How does a small helical protein hold on to a surface that mixes greasy side chains with charged ones? That is the problem posed by this ArsR family transcriptional regulator from Serinicoccus hydrothermalis, whose helices offer leucine, methionine and alanine alongside arginines and acidic loops.

The target sequence is MMNRLGRAMADPTRSRILMTLLERPAYPAELARDLDLTRSNVSNHLACLRDCGIVVGEPEGRQTRYEITDAHLARALNALVETTLAVDEDAPCLDPACPVQGCCESAGEMR

The starting minibinder, our first baseline, is HNPHSESVIKRLIRIFYFLEVLLENIHLGFSKEYVKERIKILLPGISDDDAARKADALLEIVKIYQ

Predicted starting complex, target first:
Amino acid sequence: MMNRLGRAMADPTRSRILMTLLERPAYPAELARDLDLTRSNVSNHLACLRDCGIVVGEPEGRQTRYEITDAHLARALNALVETTLAVDEDAPCLDPACPVQGCCESAGEMR
Amino acid sequence: HNPHSESVIKRLIRIFYFLEVLLENIHLGFSKEYVKERIKILLPGISDDDAARKADALLEIVKIYQ
Repeated sequence: MMNRLGRAMADPTRSRILMTLLERPAYPAELARDLDLTRSNVSNHLACLRDCGIVVGEPEGRQTRYEITDAHLARALNALVETTLAVDEDAPCLDPACPVQGCCESAGEMR
Repeated sequence: HNPHSESVIKRLIRIFYFLEVLLENIHLGFSKEYVKERIKILLPGISDDDAARKADALLEIVKIYQ
């Protein structure tokens, strides 16, 4: 089984992309604007999510519209996100100052 | 800045790493009770009811990818 689903989602930027896509399908330009990222950066993250089977892209002219692969997966992910909680704030997991831009697959994947 | 968004992301990351562990060890057949108790360790302060709901959601994802 080649499923790296958990690792693909366990990234601050990819998690924010996922949260957006759980609300509605989106284009890379919209994600880049909303998250204050470059289109190239967003496209790399979307490719990572797509390669793991979490999202699918539908070509529309110059852009591709992305959405969660499956409605059943979307429902389960929404259930995970909907729980709000006072969590212990003192444990930062990852350093956002990674020197590798956008494509920090090595750093994020090694944890 | 959205502090709740950052806090949600940190919690999601912990849960997504745990999901990876569950998927890598799918052959062990984790019980809901085991998953719930692990969630309570990963997210200190989570209520038992919220941990149970997260456990259900995690096991649904594992089921999709069995």

The binder meets the target mainly with its first and third helices, and all mutations are in the binder. Every structure and outcome here is a computer prediction, not a laboratory measurement.

Q: What is the predicted effect of K54F on binding?

A: Negative. On helix 3, the lysine touches target L80 and T83 and hydrogen-bonds to the L80 backbone. Phenylalanine keeps both contacts but cannot make the bond, and the binder's I15 loses L80. The rigid ring may crowd this spot.

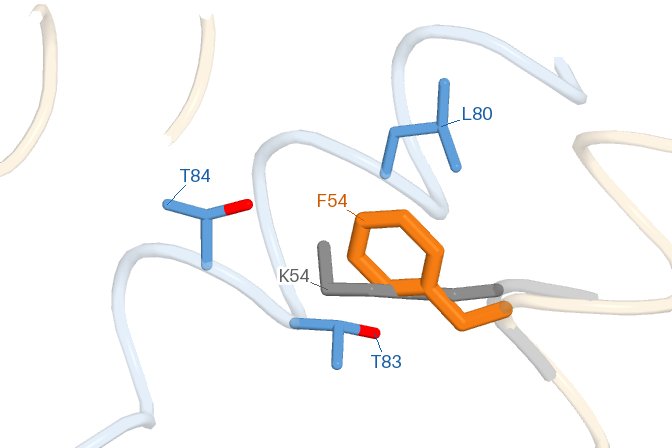
K54F beside target L80, T83 and T84, with the old side chain gray, the new one orange and target residues blue. Dashes in these pictures mark polar contacts in a single prediction; only those that persist from model to model count as bonds in the text.

Q: How does L43M stack up against the baseline on predicted binding?

A: Roughly level. This loop leucine has no lasting target contact, whereas the flexible methionine reaches target T84. That and a few new contacts elsewhere bring no clear benefit, so leucine stays.

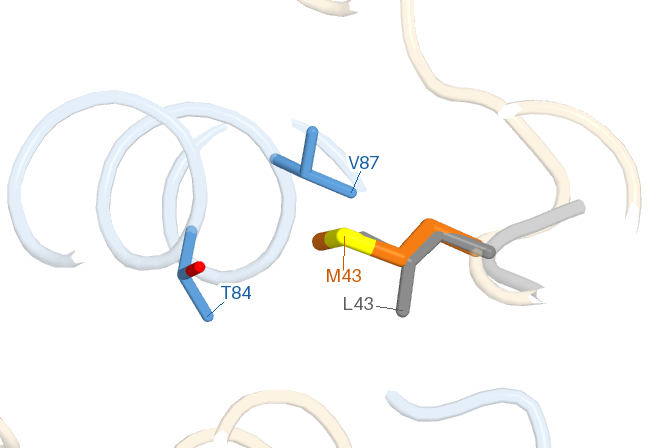
L43M with target T84 and V87.

Q: Is S7K expected to keep, gain or lose binding?

A: It is likely to gain. The helix 1 serine makes no consistent contact, but the longer lysine lies against target E89 and forms a salt bridge with D90. A positive charge seems to suit this acidic loop, and S7K joins the baseline.

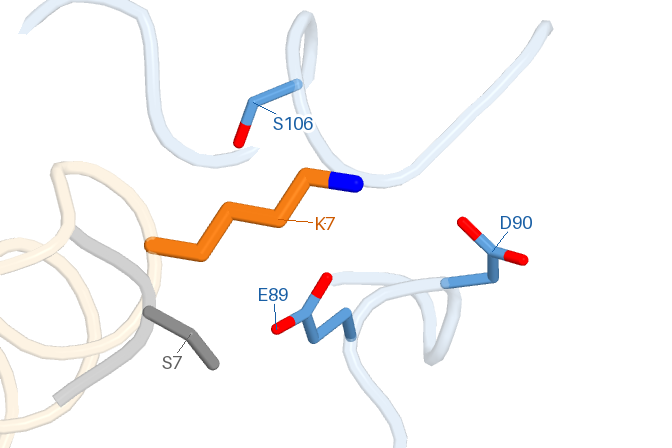
S7K with target E89, D90 and S106.

Q: What happens to modelled affinity when E20K is introduced?

A: It falls sharply. The helix 1 glutamate hydrogen-bonds to the backbone of target G6 and R7, near the start of a helix, where exposed amide groups welcome a carboxylate. Lysine loses those bonds and the contact with target R4, and its charge probably repels the arginines.

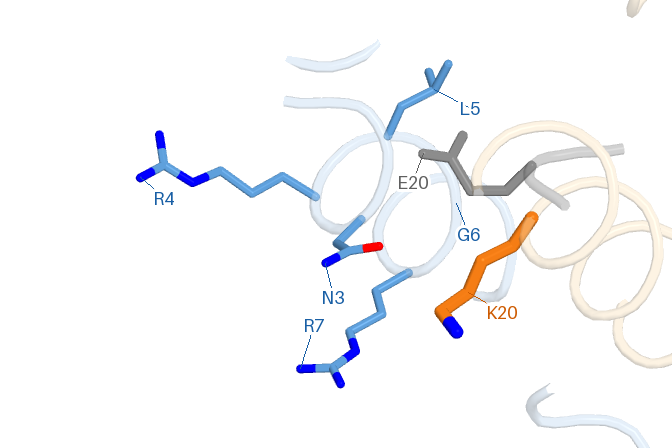
E20K with the target stretch from N3 to R7.

Q: After R38K, is the binder predicted to attach better than before?

A: No, about as before. The helix 2 arginine forms a salt bridge with target D95, while lysine settles on no partner. The bridge apparently contributes little, and the baseline is unchanged.

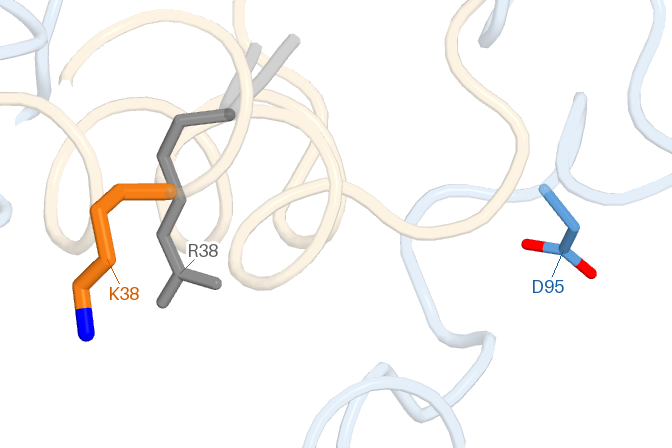
R38K with target D95.

Q: Would the binder be expected to bind better or worse after R14Y/Y17I/P44I?

A: Much worse. In the baseline, helix 1 residues R14 and Y17 touch target C103 and A10/V100 respectively, and loop residue P44 touches target A91 and L94. The variant has no reliable predicted arrangement on the target, so its contacts cannot be read, and no single mutation can be blamed.

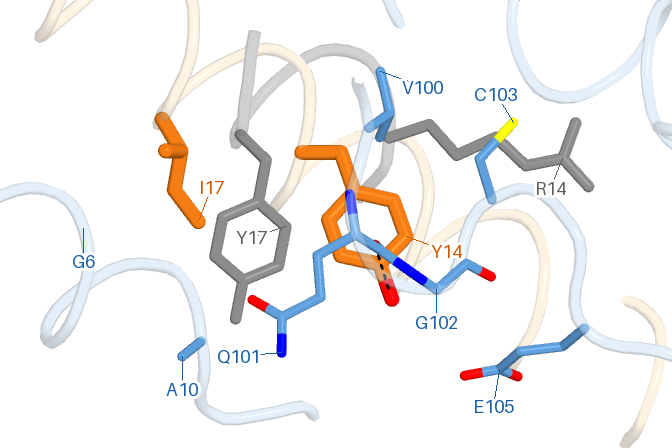
R14Y and Y17I near target A10, V100 and C103.

Q: In a word or two, what is the computed effect of I9W on binding?

A: Strongly negative. The helix 1 isoleucine rests against target P12, S15 and R16, and tryptophan retains only S15. Its broad double ring is probably too large to sit where a compact aliphatic chain fits.

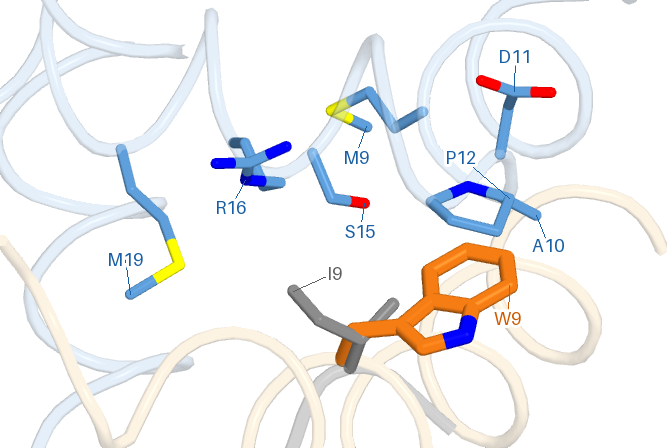
I9W with target P12, S15 and R16.

Q: Where does F16L stand against the baseline on predicted binding?

A: Behind it. From the middle of helix 1, phenylalanine touches target M9, A10 and L77. Leucine keeps the first two but misses L77, and the binder's I13 loses target D11. Being hydrophobic seems insufficient here without the ring's reach.

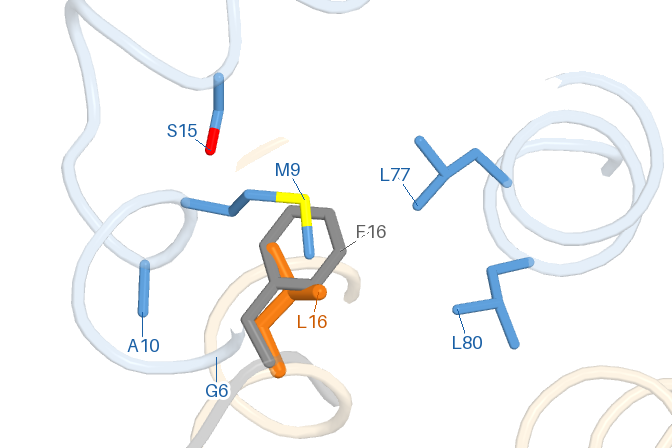
F16L with target M9, A10 and L77.

Q: Should we expect K7F/E20Q/I61Q to keep, gain or lose binding?

A: It is likely to lose a great deal. The mutations remove the charge paired with target D90, neutralize the carboxylate at target G6 and R7, and make polar the helix 3 residue that meets target L73 and A76. Any of these could matter, but the model cannot place the variant with confidence and their effects cannot be separated.

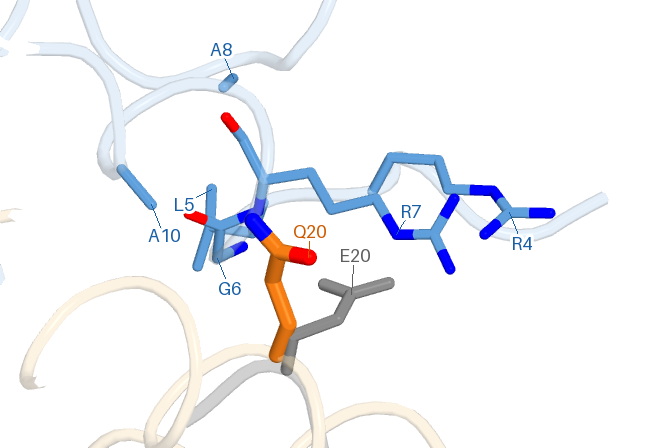
E20Q near target R4, G6 and R7, with the variant laid onto the earlier design's pose.

Q: What does P3Y/I15Y/K54M do to predicted affinity?

A: Affinity drops steeply. Position 3, in a loop, goes from grazing target M19 and E23 to no stable contact. Positions 15 and 54 both leave target L80, the tyrosine for T84 and the methionine for T83 and T84, and the lysine's bond to the target A79 backbone disappears. Uncovering L80 is a plausible cause, though no mutation is tested alone.

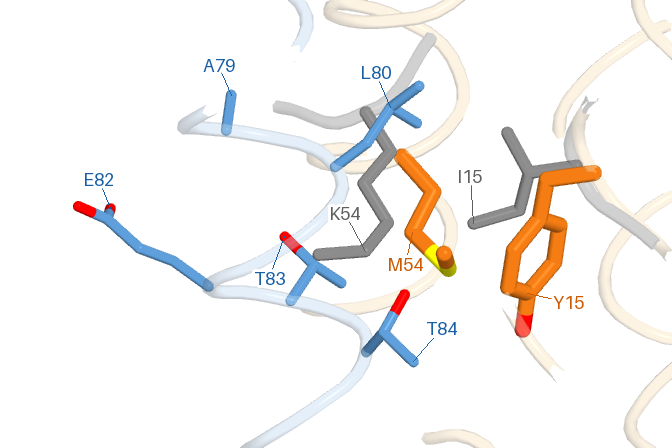
K54M and I15Y with target A79, L80, T83 and T84.

Q: Does the modelled binder attach better after H4L/R14V/R53Y?

A: No, it attaches less well. In the opening loop, position 4 keeps target M19 and trades T20 for R16. Valine at 14 loses target C103, while tyrosine at 53, on helix 3, replaces a faint touch on target T83 with packing against A79 and a hydrogen bond to E82. These mixed changes do not explain the decline.

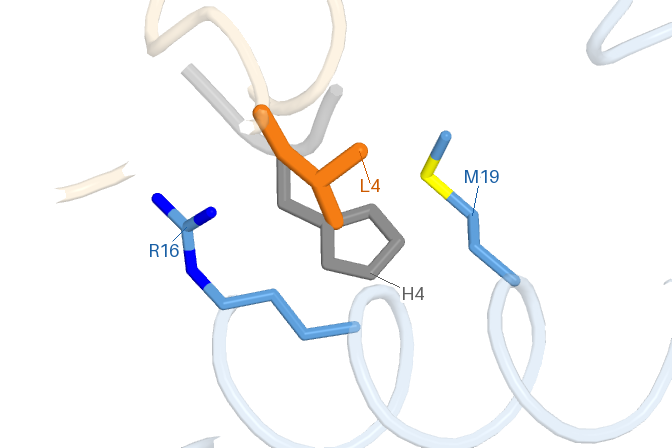
H4L with target R16 and M19.

Q: Is predicted binding better or worse after Y17T/R38K/I41Y?

A: Neither, it should be similar. Threonine at 17 loses target V100 and only brushes A10, while helix 2 positions 38 and 41 give up target D95 and L94. The binder also shifts, which may compensate, but these contacts appear dispensable. The baseline stands.

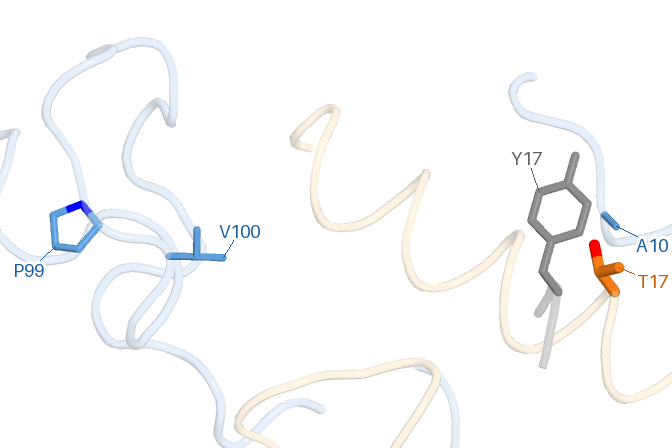
Y17T with target A10, P99 and V100.

Q: How is R11Q predicted to affect binding?

A: Neutral. The helix 1 arginine touches target T84 and E89 and hydrogen-bonds to the D88 and E89 backbone. Glutamine merely skims target T83, but the binder repositions and its I9 picks up target M19, perhaps offsetting the loss. Arginine is retained.

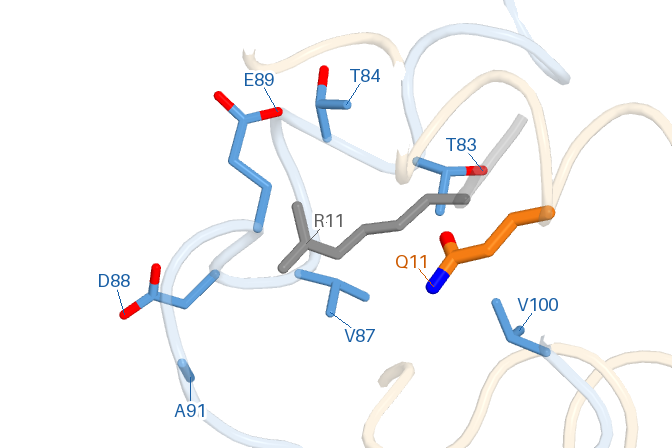
R11Q with target T83, T84, D88 and E89.

Q: How does F16E compare with the baseline on computed binding?

A: Far behind it. Glutamate still touches target M9 and A10 and adds a hydrogen bond to S15, but like leucine it misses L77. It also puts a charge into a largely nonpolar patch, a cost that the new bond probably cannot repay.

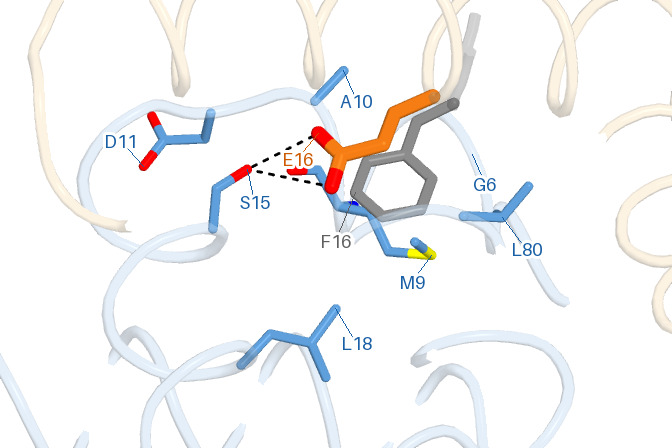
F16E with target M9, A10 and S15.

Q: Is V8F likely to keep, gain or lose binding in the prediction?

A: It is likely to gain. The helix 1 valine touches only target L85, whereas phenylalanine spans M19, T84 and L85. Although the binder's L12 loses M19, its H4 and R53 gain contacts. The ring seems to find room to cover more nonpolar surface, and V8F is carried forward alongside S7K.

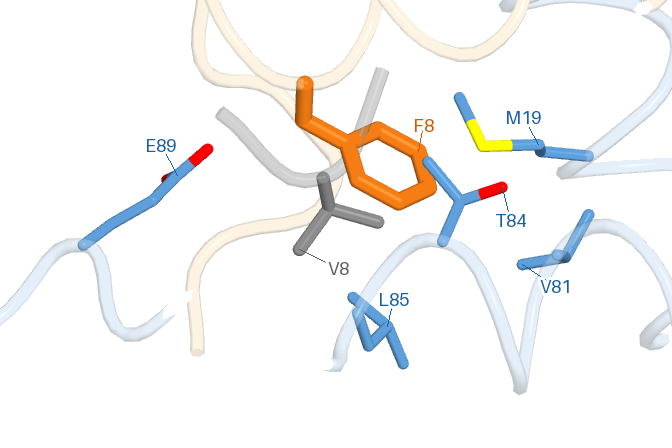
V8F with target M19, T84 and L85.

Q: What happens to predicted affinity with I9L/I13A/K54A?

A: It rises. Leucine at 9 keeps target P12 and R16, while alanine at 13, also on helix 1, keeps A10 but releases D11 and P12. Alanine at 54 gives up hydrogen bonds to target L80, T83 and T84 and makes only glancing contact.

Elsewhere, the binder's L12 and L43 gain target T84, and its Y65 gains target G53. Smaller side chains may let the helices settle better, though the credit belongs to the three mutations jointly. All three enter the baseline.

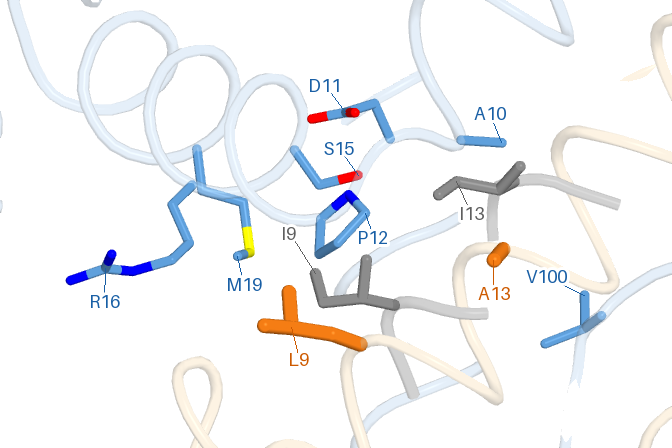
I9L and I13A with target A10, D11, P12 and R16.

The best design overall is therefore S7K/V8F/I9L/I13A/K54A, which is predicted to bind far better than the start and has a confidently modelled interface.

Its sequence is HNPHSEKFLKRLARIFYFLEVLLENIHLGFSKEYVKERIKILLPGISDDDAARAADALLEIVKIYQ

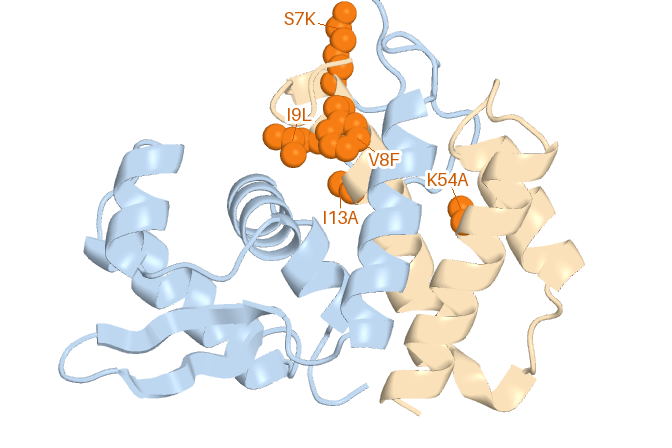
The final complex, with the target pale blue, the binder pale orange and side chains that differ from the start as orange spheres.

What does this target want from a binder? The predictions favor a hydrophobic face on helix 1, with aromatic rings at position 16, reaching target M9, A10, L18 and L77, and at position 8, covering target M19, T84 and L85. They favor a medium aliphatic chain at 9, against target P12 and R16, and glutamate at 20, which in the final model bonds to the target L5 and G6 backbone and pairs with R7. Lysine at 7 helps when introduced, although its salt bridge is absent from the final model.

The binder's I15, A57 and L58 cover target L80, and I61, I64 and Y65 gather around target L73, though none of these is tested alone. Alanines at 13 and 54 are favored together with L9, so the lysine's hydrogen bonds at 54 appear unnecessary, as do the contacts that R11 and R38 make with the target's acidic loop.

The predictions argue against bulky rings at 9 or 54, a smaller or charged side chain at 16, and a positive charge at 20. They seem to reward side chains that fit their own patch of the target more than extra contacts as such.